Target, a cupin type-2 domain-containing protein from Bradyrhizobium: MKWCLGVLIAGVLISAASAQDSPFRKELKRADLSGTNMEVITSINEIKPGDSSALHVHHGEESFYVVSGGTIELPDGKQVPFPTGTTGINRRDVPHGAFKVVGDKPIVYLSTHIVDKGVPLYDTPK

Starting binder, a nanobody numbered sequentially rather than by an antibody scheme: QVQLQESGGGLVQPGGSLRLSCAASGFTGGYAVMGWFRQAPGKEREFVAASDLNDGRTNYADSVKGRFTISTDNAKNTVYLQMNSLNSGDTAVYYCAANVLWLNTTEPPEDYHYWGQGTQVTVSS

Folding the sequences together gives this model.
Amino acid sequence: MKWCLGVLIAGVLISAASAQDSPFRKELKRADLSGTNMEVITSINEIKPGDSSALHVHHGEESFYVVSGGTIELPDGKQVPFPTGTTGINRRDVPHGAFKVVGDKPIVYLSTHIVDKGVPLYDTPK
Amino acid sequence: QVQLQESGGGLVQPGGSLRLSCAASGFTGGYAVMGWFRQAPGKEREFVAASDLNDGRTNYADSVKGRFTISTDNAKNTVYLQMNSLNSGDTAVYYCAANVLWLNTTEPPEDYHYWGQGTQVTVSS
């Protein structure tokens, strides 16, 4: 009898664990954006050589700063620098973030997301 | 694969105008910032103009502000460079370039991931 209950519970948990997070992102701070139904999330991201960031969207804006740069491989296999000090903004619902880290050191970047509450932070492009 | 193809170069008299086109294909990984660069003989490649294909924001080198206009036709994945009031200093090979990872104004050529083959613009003396 006890083993039948364990199987049902495991089935439910699988459906909730989706792609809402990156394995490379550590959340540092989170707060509501005053006067809105949005939230502000600051994170540090570390992607080691051999690991890949998948193509994704966010339901809001993402600002980032590269704390420790390196070399990346684009989806077509081209290797390009991703230098320390690189900054950018990924717009709401614009696909981004598809690259592999190559070379001998991790890429580390600070990110701040200003996104809709109650939806996954990471979503797949349409 | 991302491919960029320039067209519209040629010979023009001083004070004249040309319109360059850059047709872009193969964008499967995200949006792009599209830039125009130029290289005269014996000089380094220099920034001319850039446009964000998503929201249409633009940036220009000081040497071309007021004379050149970058614009887009998103239906054709094409960017244009309208060049007016041309002078001999504008003689160069003009290159189209794309940044496909992040959205920011960027002038260094090393920030651009893909490049066209170039089109010659010659302003006759």
């Amino acid at each position: 009898m006890k083993w039948c209950l364990g199987v049902l519970i495991a089935g439910v948990l699988i459906s909730a664990a989706s792609a809402q997070d990156s394995p490379f992102r550590k959340e540092l701070k989170r707060a509501d954006l005053s006067g809105t139904n949005m939230e502000v999330i600051t994170s540090i991201n570390e992607i080691k050589p051999g690991d890949s960031s998948a193509l994704h969207v966010h339901h809001g804006e993402e600002s980032f700063y590269v704390v420790s740069g390196g070399t990346i491989e684009l989806p077509d296999g081209k290797q390009v620098p991703f230098p320390t000090g690189t900054t950018g903004i990924n717009r709401r619902d614009v696909p981004h973030g598809a690259f592999k880290v190559v070379g001998d050191k991790p890429i580390v970047y600070l990110s701040t997301h200003i996104v809709d509450k109650g939806v996954p932070l990471y979503d797949t492009p349409k | 694969q991302v491919q960029l193809q320039e067209s519209g170069g040629g010979l023009v008299q001083p004070g004249g105008s040309l319109r360059l086109s850059c047709a872009a294909s193969g964008f499967t990984g995200g949006y792009a910032v599209m830039g125009w660069f130029r290289q005269a003989p014996g000089k380094e490649r220099e920034f001319v103009a850039a446009s964000d294909l998503n929201d249409g924001r633009t940036n220009y080198a000081d040497s071309v502000k007021g004379r050149f206009t970058i614009s887009t036709d998103n239906a054709k994945n094409t960017v244009y460079l309208q060049m007016n009031s041309l002078n001999s200093g504008d003689t160069a090979v003009y290159y189209c370039a794309a940044n496909v990872l992040w959205l920011n104004t960027t002038e260094p050529p090393e920030d651009y991931h893909y490049w066209g083959q170039g089109t010659q613009v010659t302003v006759s003396s």

The site spans target strands bearing Phe64, Ile72, Leu74, Val80, Phe82 and Ile89, and loops bearing Asp76, Arg91 and Val94. The starting binder meets the strands through CDR3, while CDR1 and CDR2 lie by Arg91 and Val94. All structures and outcomes here are computed, and none is a laboratory measurement.

Round 1 introduces p.Tyr31Phe, which is not predicted to change binding appreciably. Tyr31 in CDR1 rests on target Val94, whereas Phe31 has no stable contact. The pose shifts, costing binder Asp55 its salt bridge to target Arg91 but giving binder Trp102 a hydrogen bond to target Asn90. These changes may offset each other, and the starting design remains the running best.

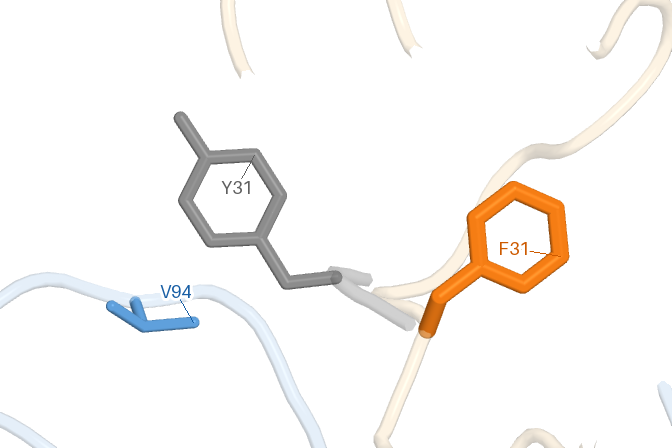
The p.Tyr31Phe substitution beside target Val94, with the old side chain gray, the new one orange and target residues blue. Dashes in these pictures mark polar contacts in a single prediction; only those that persist from model to model count as bonds in the text.

In round 2, carrying p.Leu103Phe and p.Tyr114Leu, the binder is predicted to be severely impaired relative to the running best. In CDR3, Leu103 pairs its backbone with target Ile89 and leans on Arg91, while Tyr114 lies against target Leu74 and Asp76 and hydrogen-bonds to the latter. The variant cannot be placed reliably, so neither substitution can be singled out. Both are dropped.

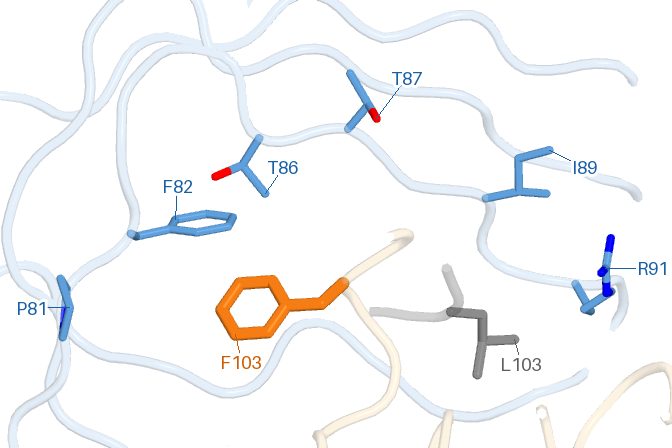
The p.Leu103Phe variant overlaid on the earlier pose, near target Phe82, Thr87, Ile89 and Arg91.

For p.Tyr114Phe, in round 3, predicted binding is lower. Phenylalanine keeps the ring but lacks the hydroxyl that can bond to target Asp76. The pose becomes uncertain, suggesting that this polar link helps anchor CDR3. Tyr114 stays.

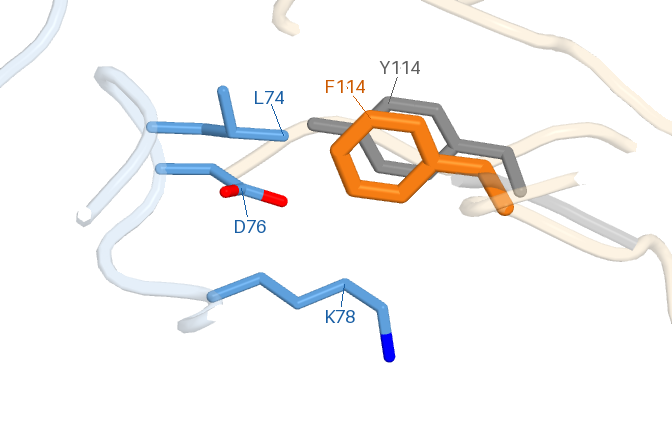
The p.Tyr114Phe substitution with target Leu74, Asp76 and Lys78.

In round 4, the predicted effect of p.Tyr31Leu and p.Leu103Gly on binding is an improvement. Leu31 gives up the contact with target Val94. Gly103 no longer touches target Arg91 but keeps the backbone bond to Ile89, and binder His113 gains a backbone hydrogen bond to target Lys78. Removing a side chain may let CDR3 settle, although neither substitution is tested alone. This variant becomes the running best.

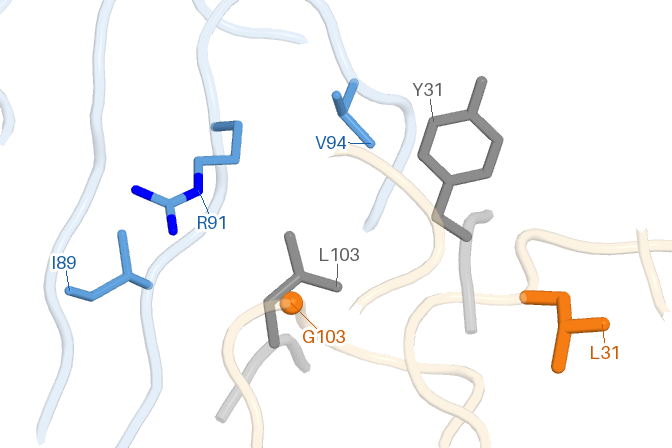
The p.Leu103Gly and p.Tyr31Leu substitutions with target Ile89, Arg91 and Val94.

The round 5 variant, p.Trp102Leu with p.Gly103His, has lower predicted affinity than the running best. Trp102 covers target Phe64, Phe82, Thr86 and Gly88 and bonds to the Thr87 backbone; leucine only grazes that surface. His103 loses the backbone pairing with target Ile89 as the pose shifts. Either the smaller side chain at 102 or the larger one at 103 could be responsible, and neither is kept.

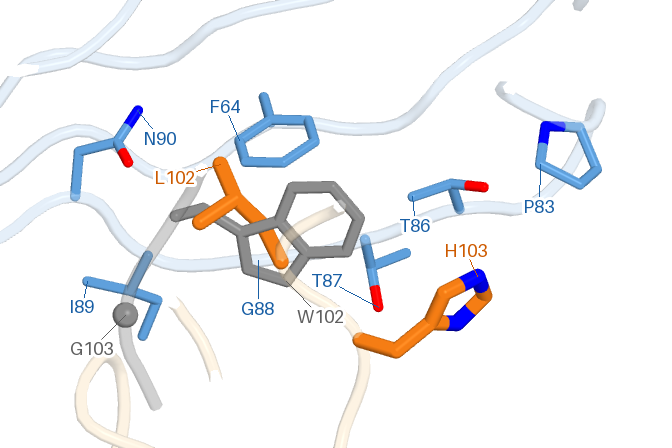
The p.Trp102Leu and p.Gly103His substitutions with target Phe64, Thr86, Thr87, Gly88 and Ile89.

With p.Asp55Tyr and p.Val100Trp introduced in round 6, modelled affinity falls. In CDR2, neutral Tyr55 cannot maintain the salt bridge to target Arg91. In CDR3, Trp100 extends valine's contact with target Leu74 to Ile72 and Phe99, but the pose moves, and binder Leu101 leaves Phe99 while His113 loses its bond to target Lys78. The added bulk may displace existing contacts. The pair is discarded.

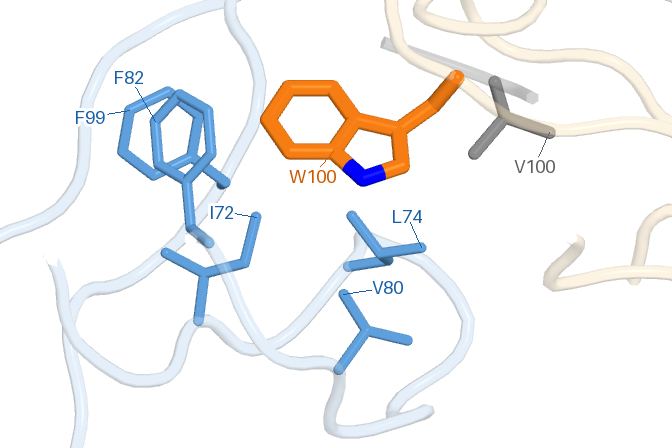
The p.Val100Trp substitution with target Ile72, Leu74 and Phe99.

Round 7 brings p.Asp111Gln and p.Tyr114Ser, which are predicted to hurt binding badly. Binder Asp111 only brushes target Thr86, whereas Tyr114 lies across target Leu74, Asp76 and Lys78. No dependable pose emerges. Serine has a hydroxyl but probably lacks the reach to substitute for tyrosine, though Gln111 may also contribute. The running best stands.

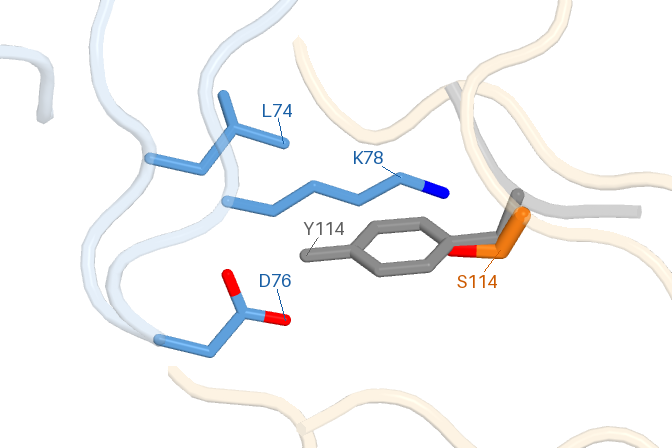
The p.Tyr114Ser substitution with target Leu74, Asp76 and Lys78.

Carrying p.Arg57Thr and p.Tyr114Trp in round 8, the binder is expected to be greatly impaired. Thr57 removes a CDR2 positive charge near target Arg91, which should ease repulsion, yet the binding mode is again unresolved. Tryptophan, though aromatic, may be unable to reproduce tyrosine's bond to target Asp76. The two effects cannot be separated, and both are set aside.

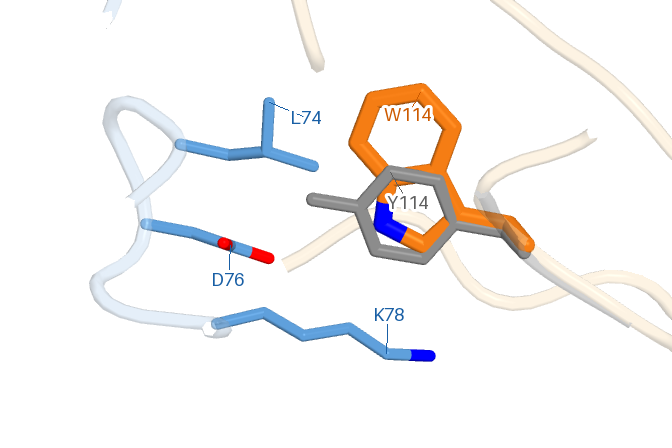
The p.Tyr114Trp variant overlaid on the earlier pose, with target Leu74, Asp76 and Lys78.

For p.Thr28Ile and p.Asn54Trp, in round 9, computed binding is lower. In CDR1, Thr28 has no lasting contact, and Ile28 merely skims target Leu55. In CDR2, Asn54 rests on target Val94, while Trp54 finds no partner. The added hydrophobic surface thus appears to go largely unused, and neither substitution is retained.

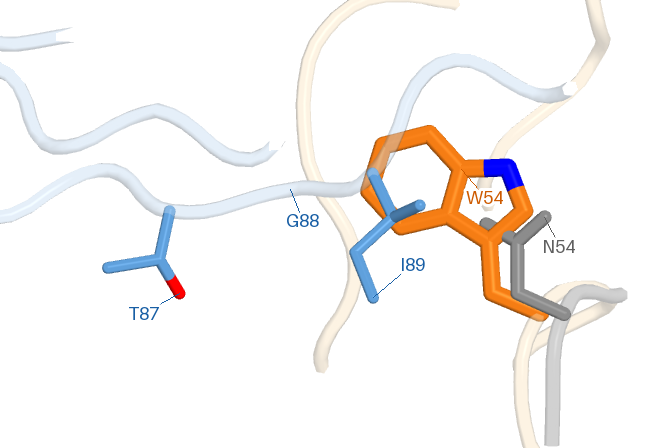
The p.Asn54Trp substitution near target Thr87, Gly88 and Ile89, with the old binder overlaid on the new pose.

In round 10, the computed effect of p.Gly29Met, p.Ala32Arg and p.Asn54Asp is an improvement over the running best. Two previously unengaged CDR1 positions join the interface in a shifted pose. Met29 settles against target Leu55 and Pro95 through Ala98, a loop surface suited to a flexible nonpolar chain, and Arg32 hydrogen-bonds to target Asn90 and the Ile89 backbone. Asp54 leaves target Val94 for hydrogen bonds with Ile89 and Arg91. Binder Gly30 also pairs its backbone with target Pro95, and binder Arg57 no longer lies near Arg91. The three substitutions share the credit and are carried forward.

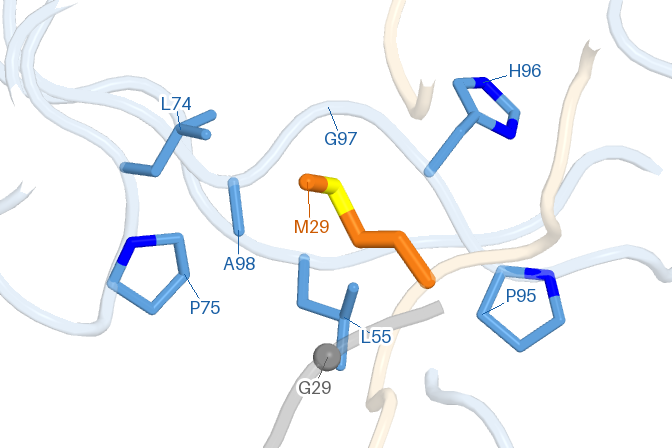
The p.Gly29Met substitution with target Leu55, Pro95, His96, Gly97 and Ala98.

The round 11 variant, p.Gly30Ser with p.Tyr114Asp, has much lower predicted affinity. Ser30 preserves the backbone bond to target Pro95, although binder Met29 slips off target Leu55. Asp114 forms a salt bridge with target Lys78 but forfeits the ring's packing and puts a negative charge beside Asp76, a plausible source of the loss. The pair is not adopted.

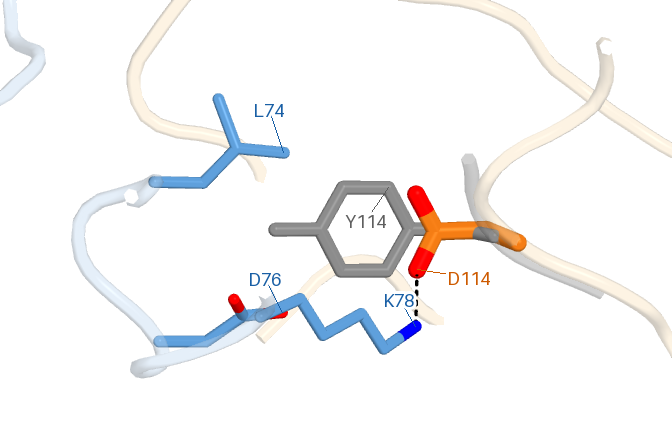
The p.Tyr114Asp substitution with target Leu74, Asp76 and Lys78.

With p.Leu53Lys and p.Asn104Lys introduced in round 12, predicted affinity falls steeply. Binder Leu53 has only a glancing contact with target Arg91, Asn104 now has no steady partner, and neither lysine finds one. Binder Gly30 loses its bond to target Pro95. These contacts do not explain so large a drop, though added positive charge near Arg91 may contribute. The running best is unchanged.

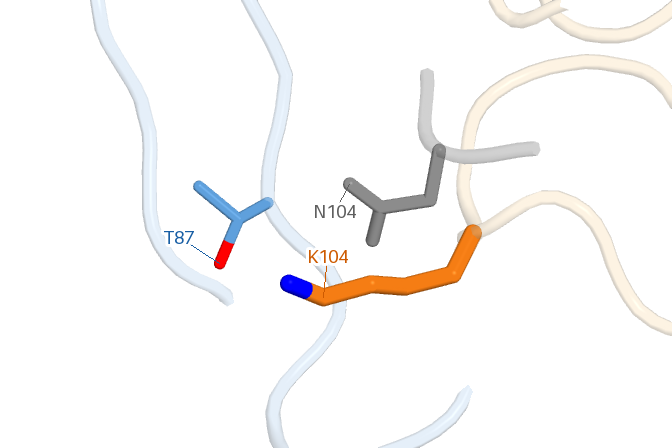
The p.Asn104Lys substitution near target Thr87.

Round 13 combines p.Leu53Phe, p.Asp54Asn and p.Val100Ala, which are predicted to hurt binding severely. Asn54 returns to target Val94, abandoning the bonds to Ile89 and Arg91. Phe53 makes no stable contact, and the shorter Ala100 loses target Leu74. The pose shifts, pulling binder Met29 off target His96 through Ala98. Asp54 may help position CDR1, but its role is not isolated. All three are dropped.

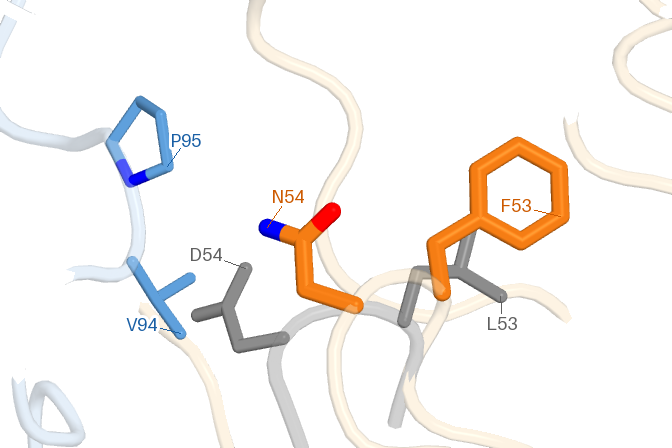
The p.Asp54Asn and p.Leu53Phe substitutions near target Val94 and Pro95, with the old binder overlaid on the new pose.

Carrying p.Met29Ser, p.Arg32Lys and p.Trp102Ser in round 14, the binder is predicted to be strongly impaired. Lys32 retains arginine's hydrogen bonds, but Ser29 only grazes target Val94 and Pro95. Ser102 touches target Thr86 and bonds to the Thr87 backbone while losing Phe82 and Pro83. In the shifted pose, binder Gly30 and Asp54 also lose hydrogen bonds. Shrinking two large nonpolar side chains is the likely cost, and the variant is discarded.

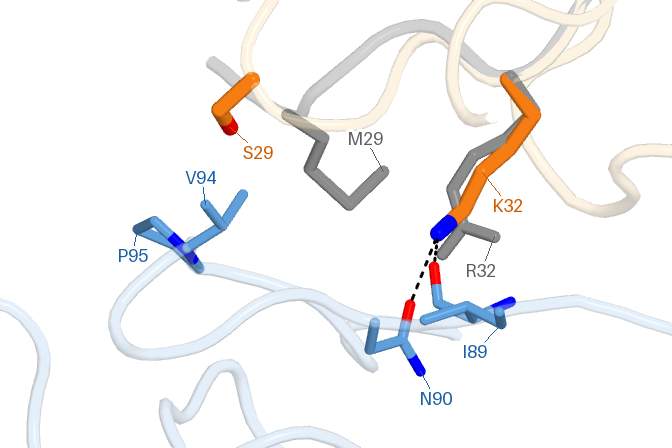
The p.Met29Ser and p.Arg32Lys substitutions with target Ile89, Asn90, Val94 and Pro95, with the old binder overlaid on the new pose.

For p.His113Trp, in round 15, predicted binding is higher. His113 in CDR3 contacts only target Val80, while the larger indole spans Leu74, Lys78 and Val80, probably burying more nonpolar surface. Binder Met29 adds target Pro75, Trp102 bonds to the target Pro81 backbone, and Leu101 trades target Ile72, Leu74 and Phe82 for Phe99. The substitution is kept.

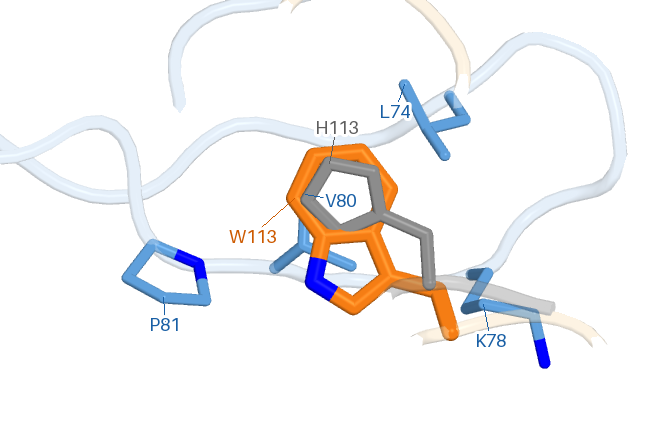
The p.His113Trp substitution with target Leu74, Lys78, Val80 and Pro81.

This variant is the overall best, with a confidently modelled interface and far better predicted binding than the start. It carries p.Gly29Met, p.Tyr31Leu, p.Ala32Arg, p.Asn54Asp, p.Leu103Gly and p.His113Trp.

Final binder: QVQLQESGGGLVQPGGSLRLSCAASGFTMGLRVMGWFRQAPGKEREFVAASDLDDGRTNYADSVKGRFTISTDNAKNTVYLQMNSLNSGDTAVYYCAANVLWGNTTEPPEDYWYWGQGTQVTVSS

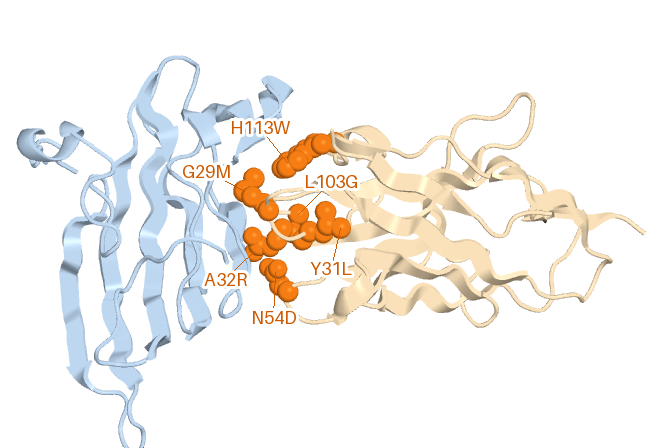
The final complex, with the target pale blue, the binder pale orange and side chains that differ from the start shown as orange spheres.

The predictions favor a CDR3 with tyrosine at 114 to bond to target Asp76, tryptophan at 113 over target Leu74, Lys78 and Val80, and tryptophan at 102 against target Pro81 through Pro83 and Thr86. Medium-sized aliphatic residues at 100 and 101 cover target Leu74 and Phe99, with glycine at 103. In CDR1 and CDR2, they favor a long nonpolar chain at 29 against the target's Pro95 loop, a backbone bond from 30 to Pro95, and Arg32 and Asp54 bonding along target Ile89 through Arg91. They disfavor replacing Tyr114 and, on evidence from combined substitutions only, shrinking 29 or 102, adding bulk at 54, 100 or 103, or placing lysines at 53 and 104.